Side-chain swaps in a minibinder against a PAS fold-4 protein

The surface covered by the binder ran from a largely hydrophobic patch around the target's first helix, across short stretches of strand, to a region of turns and loops rich in proline and charged side chains. The target was a PAS fold-4 domain-containing protein from Hyphomicrobiales, possibly just one domain of it, and the binder was a 69-residue minibinder. Nothing was measured in a lab: every structure and outcome was a computed prediction.

Target sequence: MEWPAHLKSAVSLMLPAKAQIVLFWGPEFVALYNDAYAPTIGQKHPRALGRPARENWAELWDDLEPLLQRVLDTGETVFAKDRPFYIERHGYPETVYFDISYSPVQNEAGEIGGVLCIVSETTERVVAQERQRLLAREANHRARICLPSSTASSI

Starting binder: ISPEILMKWFKNAVKYADDKYREIILEILYSLLKSYFPPDSPAYKKIREYMIEKAKNKGLYRIVELIES

This is the structural model for those sequences.
């Protein structure tokens, strides 16, 4: 595999960045990432570095690979807020949530060599918002029983 | 890029990267050394010596030759 100049440029930006960044390069999606990203994959770091992503993202690969392949095939960014993922990063299964931006790494000719993934875990915010919504719903339910004019709300 | 970041990721790539991709990744990291650190600087010399040591200990003689050339 030949590693072109735009891969070097992407790595040079990624390594010092405080944003959580993983780069999946080539048809095997070889994983390169930074310090900010490493905690995202827990116990998989450091063995995930420089290996085909299927090896270390195996438990979510059926979900993840189509997203990455869409970027390679179309050149269009895959973007989502609070996207759920199944992951086993601490030796047990968990559902986690991420804001994600998966964008193409292109040369000047428009050839796509890999996928630049900027992520931000939102699990705590999503769980806290759902807990607050449930508490507000329960409070509105109790108010309806006693004061029926109350209106249920969702946050 | 700090010297510590570059040395850490070089060491991790030497140790953990897939055999198929290891040397290409190390070439990229060496290219970053050359791009971001003046060759007369103490940081350049420290990082280069570190990279040679790690590559030698892993038996990556093409990488050692590249850096020493």
């Amino acid at each position: 595999m030949e590693w072109p100049a735009h891969l070097k440029s992407a790595v040079s930006l990624m390594l010092p960045a405080k944003a959580q960044i993983v780069l999946f390069w080539g048809p095997e999606f070889v994983a390169l990432y930074n310090d900010a990203y490493a905690p995202t994959i827990g116990q998989k770091h450091p063995r995930a570095l420089g290996r085909p992503a299927r090896e270390n993202w195996a438990e979510l690969w059926d979900d993840l690979e189509p997203l990455l392949q869409r970027v390679l095939d179309t050149g269009e960014t895959v973007f989502a807020k609070d996207r759920p993922f199944y992951i086993e990063r601490h030796g047990y299964p968990e559902t986690v949530y991420f804001d994600i931006s998966y964008s193409p790494v292109q040369n000047e000719a428009g050839e796509i060599g890999g996928v630049l993934c900027i992520v931000s875990e939102t699990t705590e915010r999503v769980v806290a918002q759902e807990r607050q919504r449930l508490l507000a719903r329960e409070a509105n339910h109790r108010a309806r029983i006693c004061l029926p004019s109350s209106t249920a709300s969702s946050i | 890029i700090s010297p510590e970041i570059l040395m850490k990721w070089f060491k991790n790539a030497v140790k953990y990267a897939d055999d198929k991709y290891r040397e290409i990744i190390l070439e990229i990291l060496y290219s970053l050394l050359k791009s971001y650190f003046p060759p007369d600087s103490p940081a350049y010399k420290k990082i280069r010596e570190y990279m040679i040591e790690k590559a030698k200990n892993k038996g990556l003689y093409r990488i050692v030759e590249l850096i020493e050339s």

The binder met this surface mainly with its first two helices and the loop between them. Each variant carried one or two swaps in the binder and was compared with the reference, the best design up to that point.

The first swap, I28V, shortened a second-helix isoleucine that lay against the target's W3, L7 and V11. It was predicted to be neutral, and the starting design remained the reference. Valine kept W3 and V11 but lost L7, while binder I24 gained a backbone hydrogen bond to target W3, which may have offset the loss.

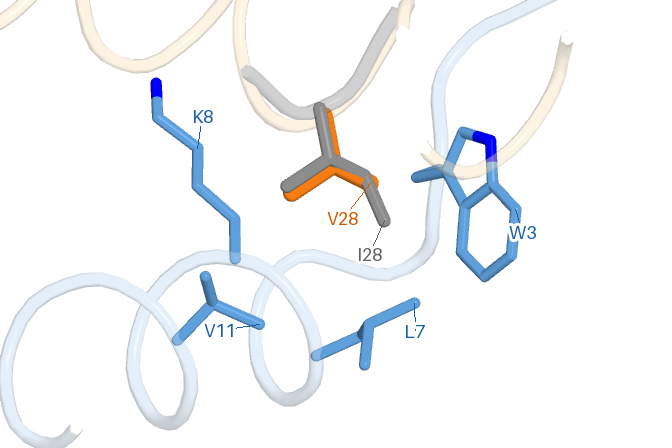
I28V, with the old side chain gray, the new one orange, and target residues W3, L7, K8 and V11 blue. In every panel, a dashed line is a polar contact in that particular model; a bond that most other predictions lack is treated as absent in the text.

Y21L and L32A came together. In the binder's loop, Y21 hydrogen-bonded to target E28 and touched V30 and P52, while second-helix L32 rested on target K8 and S12. Predicted affinity fell sharply. The variant could not be placed reliably on the target, so its contacts gave no way to divide the blame.

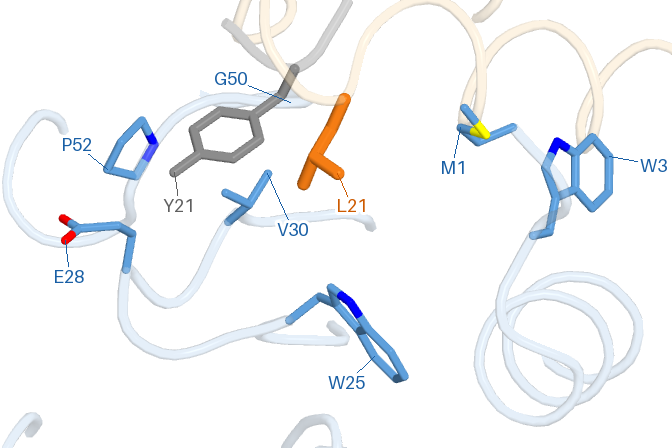
Y21L among target residues including E28, V30 and P52.

Y21Q changed only that tyrosine, the partner of target E28, V30 and P52. The predicted effect was strongly negative, again without a trustworthy binding arrangement. Glutamine can form hydrogen bonds and leucine is hydrophobic, but neither has a flat ring tipped with a hydroxyl, and the site probably favored that combination.

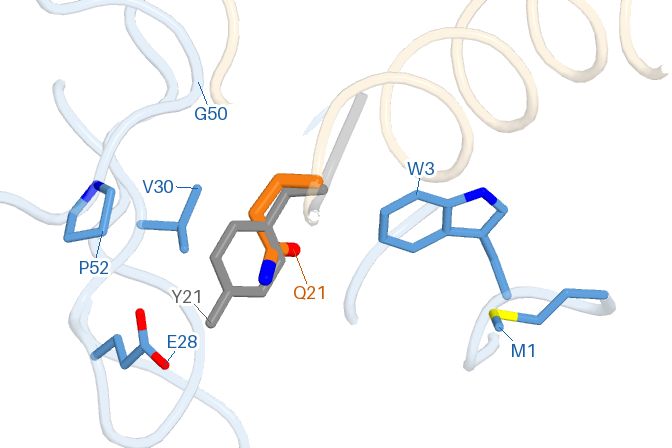
Y21Q beside the target's E28, V30, G50 and P52.

D18N removed the charge from a loop aspartate that shared a backbone hydrogen bond with target G50, leaned on R51 and P52, and sat near the similarly negative E55. It was expected to reduce affinity greatly. Asparagine preserved the bond and the local packing, although distant binder Y36 left target S12. These contacts hardly explained the loss; perhaps attraction to the positive R51 mattered more than repulsion from E55.

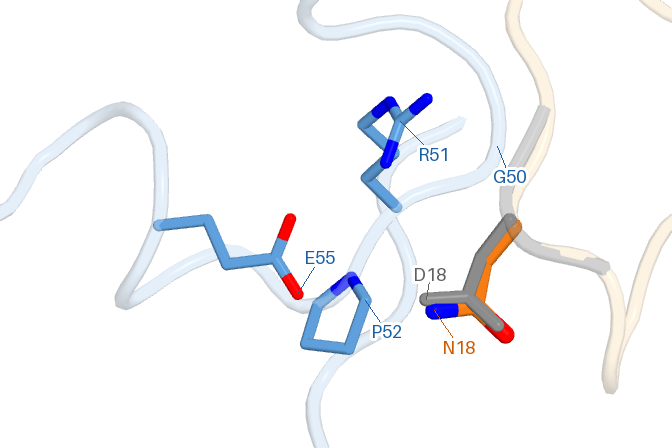
D18N with target G50, R51, P52 and E55.

S31Y enlarged a second-helix serine that touched and hydrogen-bonded to target K8. The swap was predicted to diminish binding. Tyrosine still met the lysine but made no hydrogen bond, and binder L32 and S35 lost their hold on it too. The ring seemed to disturb the whole arrangement around that lysine.

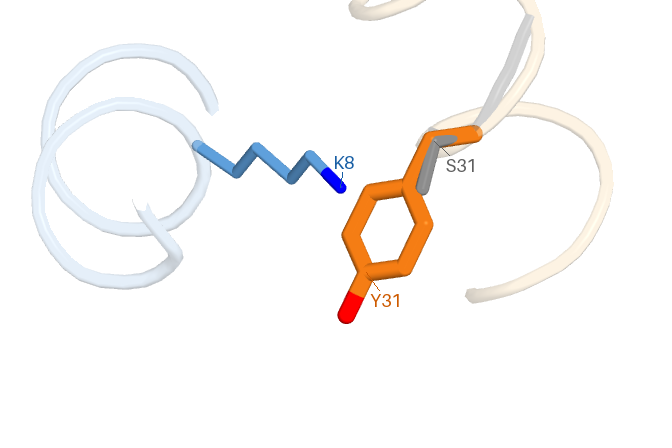
S31Y next to the target's K8.

The next variant combined I24F and S31I in the second helix, where I24 contacted target M1 and W3 and S31 bonded to target K8. It was predicted to be highly deleterious. F24 reached the target's W3, L7 and W25, and I31 its W3 and K8, but the hydrogen bond vanished and binder L32 separated from that lysine. This echoed S31Y, though the phenylalanine could also have contributed.

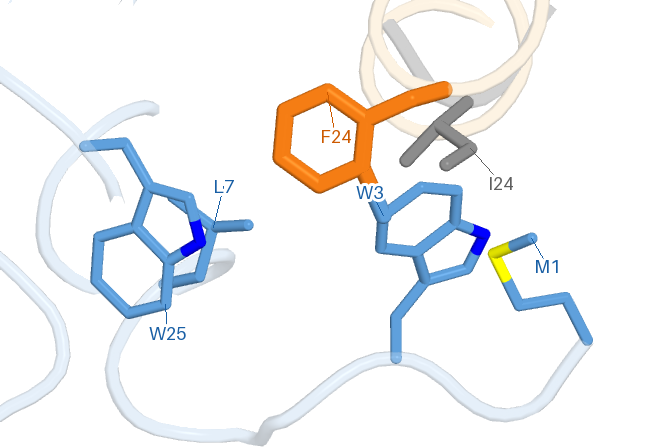
I24F amid target M1, W3, L7 and W25.

I28F and Y36M altered the same helix, replacing the isoleucine on target W3, L7 and V11 and the tyrosine on target S12. Predicted affinity dropped steeply. F28 touched the target's W3, K8 and V11, and M36 found no lasting partner. Across the interface, binder W9 traded target N34, D35 and H45 for L32, suggesting that the binder had shifted.

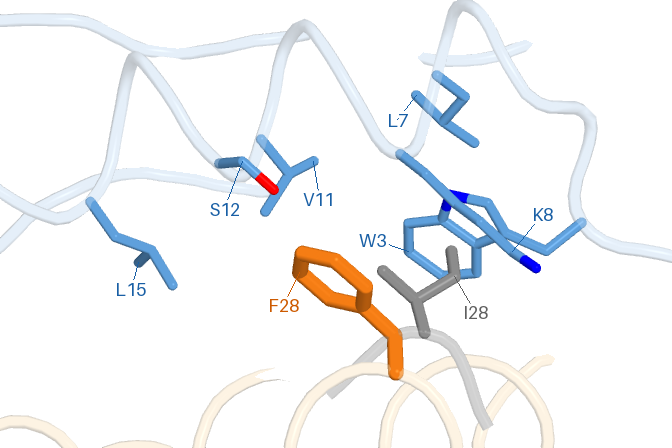
I28F near target W3, L7, K8 and V11.

I5L came with I25F. First-helix I5 only grazed target L15, P16 and D35, whereas second-helix I25 sat on target L32 and G50. The pair was predicted to diminish binding markedly. L5 settled onto target L15 and P16, and F25 met L32 and L49, but binder A17 and D18 lost their packing against target G50 and P52, respectively. Added bulk may have lifted the binder's loop.

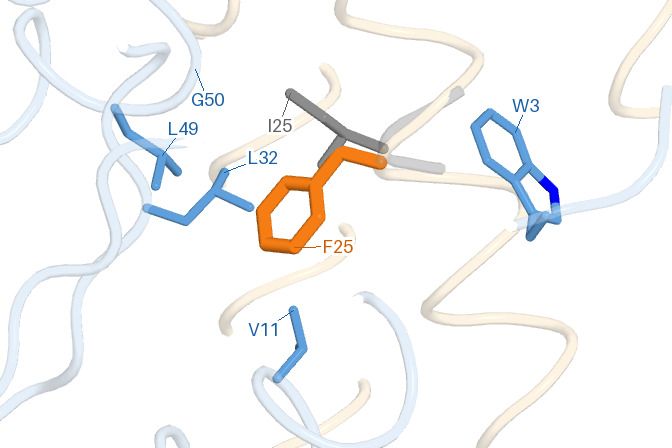
I25F with target residues including L32, L49 and G50.

D18E lengthened the loop aspartate beside target G50, R51 and P52, while L29W enlarged a second-helix leucine that scarcely reached target L15. The predicted effect was negative. E18 retained the aspartate's contacts, and W29 spread over target V11, L15 and L32. The contacts left this decline unexplained, but more hydrophobic packing did not guarantee a better prediction.

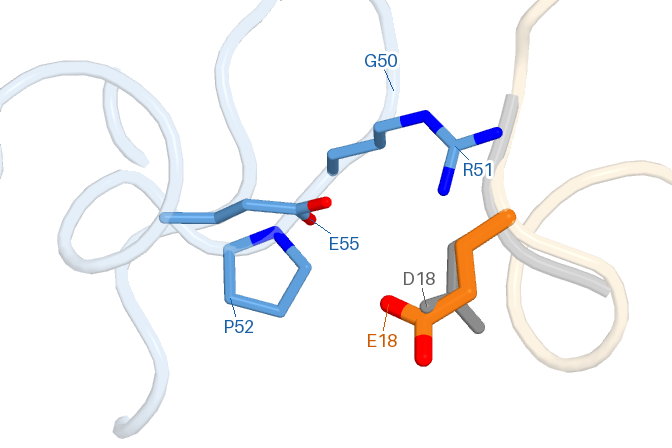
D18E alongside target G50, R51, P52 and E55.

A17P and K20F both lay in the loop, where A17 nestled against target G50 and K20 brushed target E28. Together they were expected to reduce affinity severely. No dependable complex emerged. Proline might have distorted the loop, although this pair alone could not establish that.

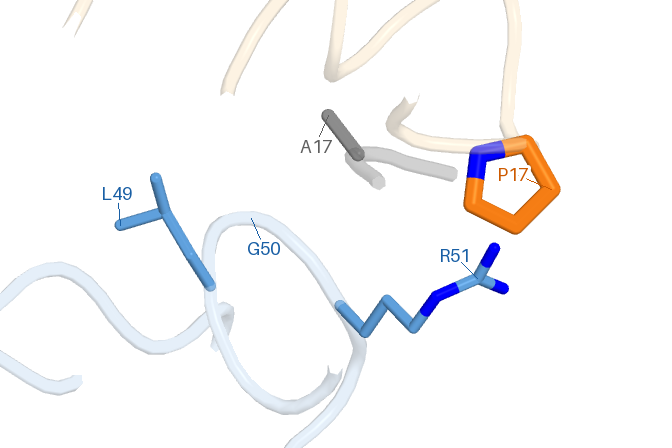
A17P near target L49, G50 and R51, with the variant laid onto the earlier design's pose.

D18L put a hydrophobic side chain in place of the aspartate lying along target G50, R51 and P52. Predicted affinity fell a long way, and the binder's position became uncertain. Since leucine and asparagine both roughly resemble aspartate in shape, their results suggested that its charge mattered.

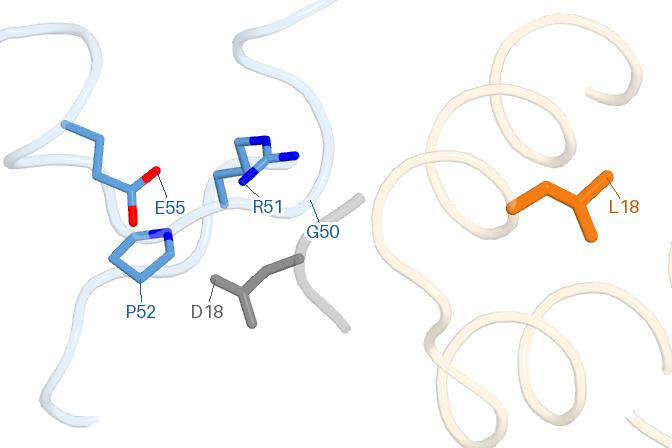
D18L superimposed on the earlier pose, with target G50, R51, P52 and E55.

N12W was paired with E27A. In the first helix, N12 only skimmed target H45, P46 and L49, and in the second, E27 had no consistent target contact. This variant was predicted to boost binding and became the reference, carrying both swaps forward. W12 now lay against target H45 and P46, and A27 against M1 and W3. Binder E23 also gained target M1, and binder S31 gained target W3 as I24 lost it. The large ring plausibly filled unused space while alanine let the target's N-terminus approach, but neither swap was tested alone.

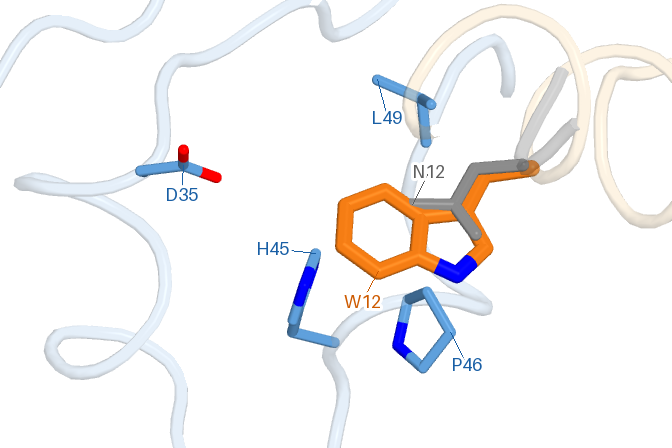
N12W facing target D35, H45, P46 and L49.

On this background, I5L and I28R replaced isoleucines that touched, respectively, target L15 and the target patch of W3, L7, K8 and V11. The combination was predicted to be very deleterious. It yielded no reliable placement. Burying a charged arginine among hydrophobic side chains was a likely cause, although I5L could not be cleared.

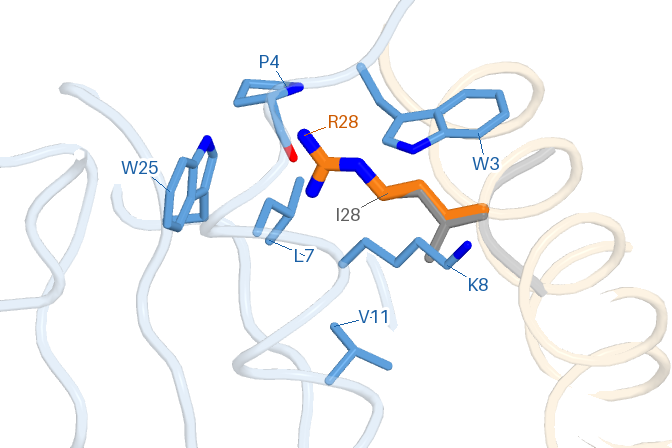
I28R overlaid on the earlier pose, near target W3, L7, K8 and V11.

W9Y exchanged aromatic rings in the first helix, where the reference's tryptophan contacted target L15, Y33, N34 and L49. The swap was expected to enhance affinity, and it joined W12 and A27 in the new reference. Tyrosine gave up Y33, kept the other partners and hydrogen-bonded to both the backbone and side chain of target D35. It apparently suited a site that was hydrophobic on one side and polar on the other.

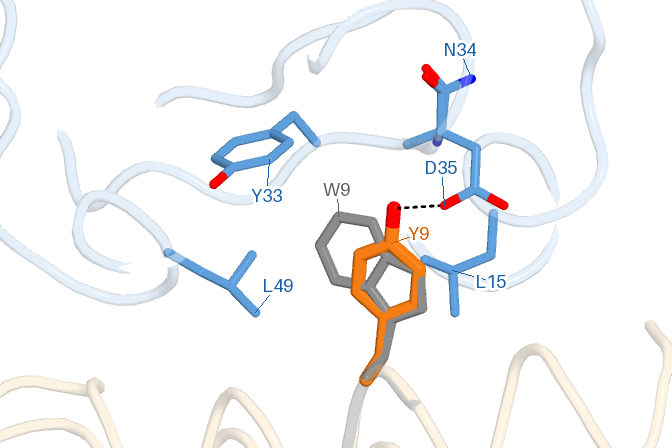
W9Y surrounded by target L15, Y33, N34, D35 and L49.

Y16W made the opposite exchange at the end of that helix, where tyrosine rested on target P46 and R47 and made a backbone hydrogen bond to R51. Predicted affinity fell. Tryptophan maintained all these interactions, and binder Y9 even added a bond to the backbone of target Y33, so the contacts offered no explanation.

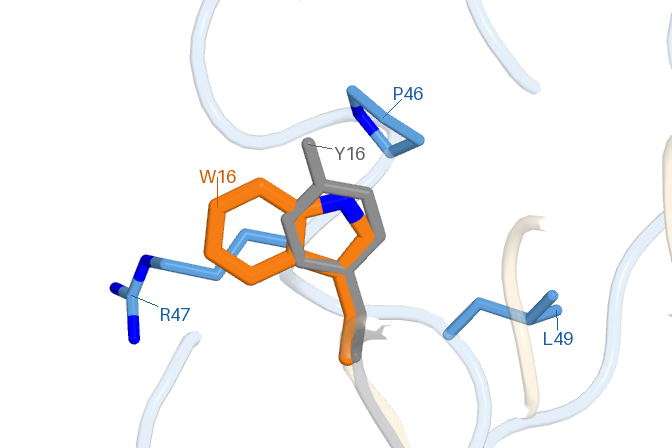
Y16W beside target P46, R47 and L49.

A17P was then tried alone, at the loop alanine touching target G50. Its predicted effect was strongly negative, with no convincing bound structure. Proline was therefore sufficient for a large loss on this background. Its rigid ring and missing amide hydrogen probably disrupted the backbone shape that let neighboring D18 bond to the target.

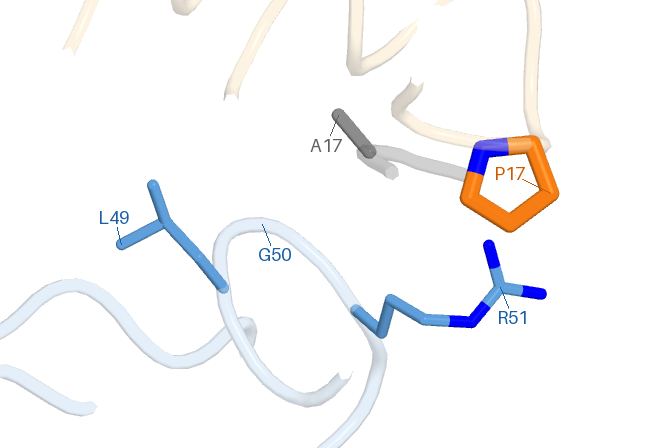
A17P mapped onto the earlier pose, with target L49, G50 and R51.

W12Q and Y36N put amides in place of the rings lying on target H45, P46 and L49 and on target S12. The variant was predicted to diminish binding. Q12 made only glancing contact and N36 none that persisted. Binder I1 also lost target S12, while Y9 left target N34 and moved its backbone bond from D35 to Y33. This fitted a useful role for W12 without isolating it.

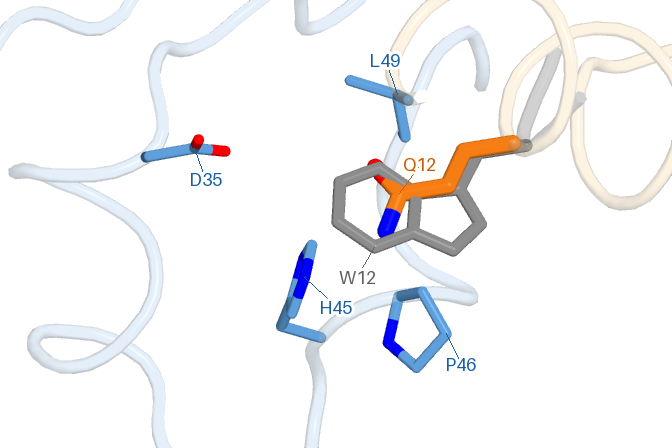
W12Q near target D35, H45, P46 and L49.

K8R and D18L changed the binder's first-helix lysine, salt-bridged to target D35, and its loop aspartate, which in this reference also formed a salt bridge with target R51. They were expected to reduce affinity. R8 kept its bridge, and L18 kept the backbone bond and packing but lost the ionic pairing, a plausible cause. Binder Y21 and I25 also stopped packing against target E28 and G50, respectively. The drop was smaller than with D18L alone, perhaps because the remodelled interface cushioned it.

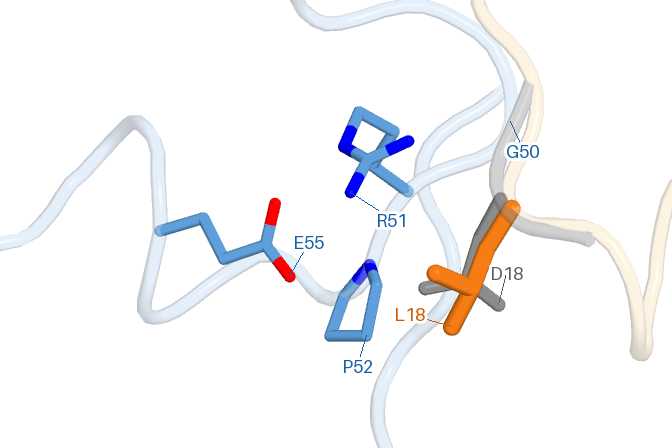
D18L next to target G50, R51, P52 and E55.

A17T and A27M enlarged the loop alanine on target G50 and the second-helix alanine on target M1 and W3. The pair was predicted to be deleterious. T17 stayed on G50, but M27 hardly reached W3, binder E23 lost target M1, and binder Y21 shifted its packing from target E28 to P52. Methionine may have displaced the target's N-terminus, though threonine could have shared responsibility.

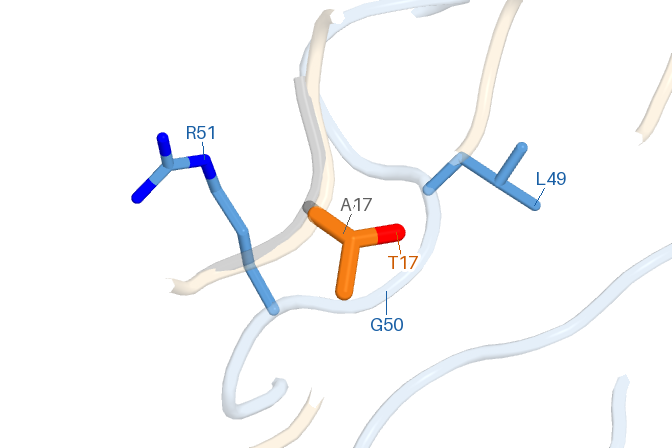
A17T alongside target L49, G50 and R51.

The best design overall carried W9Y, N12W and E27A. Its interface was modelled with confidence, and its predicted binding was far better than that of the start.

Final binder: ISPEILMKYFKWAVKYADDKYREIILAILYSLLKSYFPPDSPAYKKIREYMIEKAKNKGLYRIVELIES

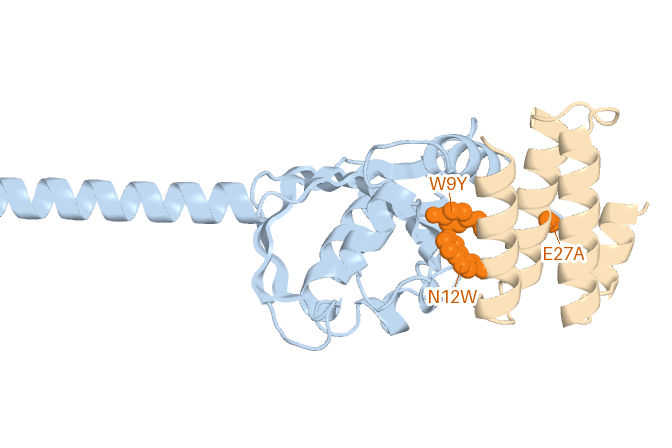
The whole final complex, with the target pale blue, the binder pale orange and side chains that differ from the start as orange spheres.

Against this target, the predictions favored an aromatic face on the binder's first helix: tyrosine at 9 to bond with target D35, tryptophan at 12 over target H45 and P46, and tyrosine rather than tryptophan at 16. In the loop, they favored alanine at 17, aspartate at 18 to pair with target G50 and R51, and tyrosine at 21 to reach target E28.

Along the binder's second helix, they preferred medium-sized aliphatic side chains at 24, 25 and 28, alanine at 27 beside the target's N-terminus, and serine at 31 to bond with target K8. The evidence for 12, 24, 25 and 27 came only from paired swaps. The clearest things to avoid were proline at 17, an uncharged residue at 18, loss of the ring at 21 and bulk at 31, with a more tentative warning against aromatic or charged replacements for the second helix's aliphatic residues.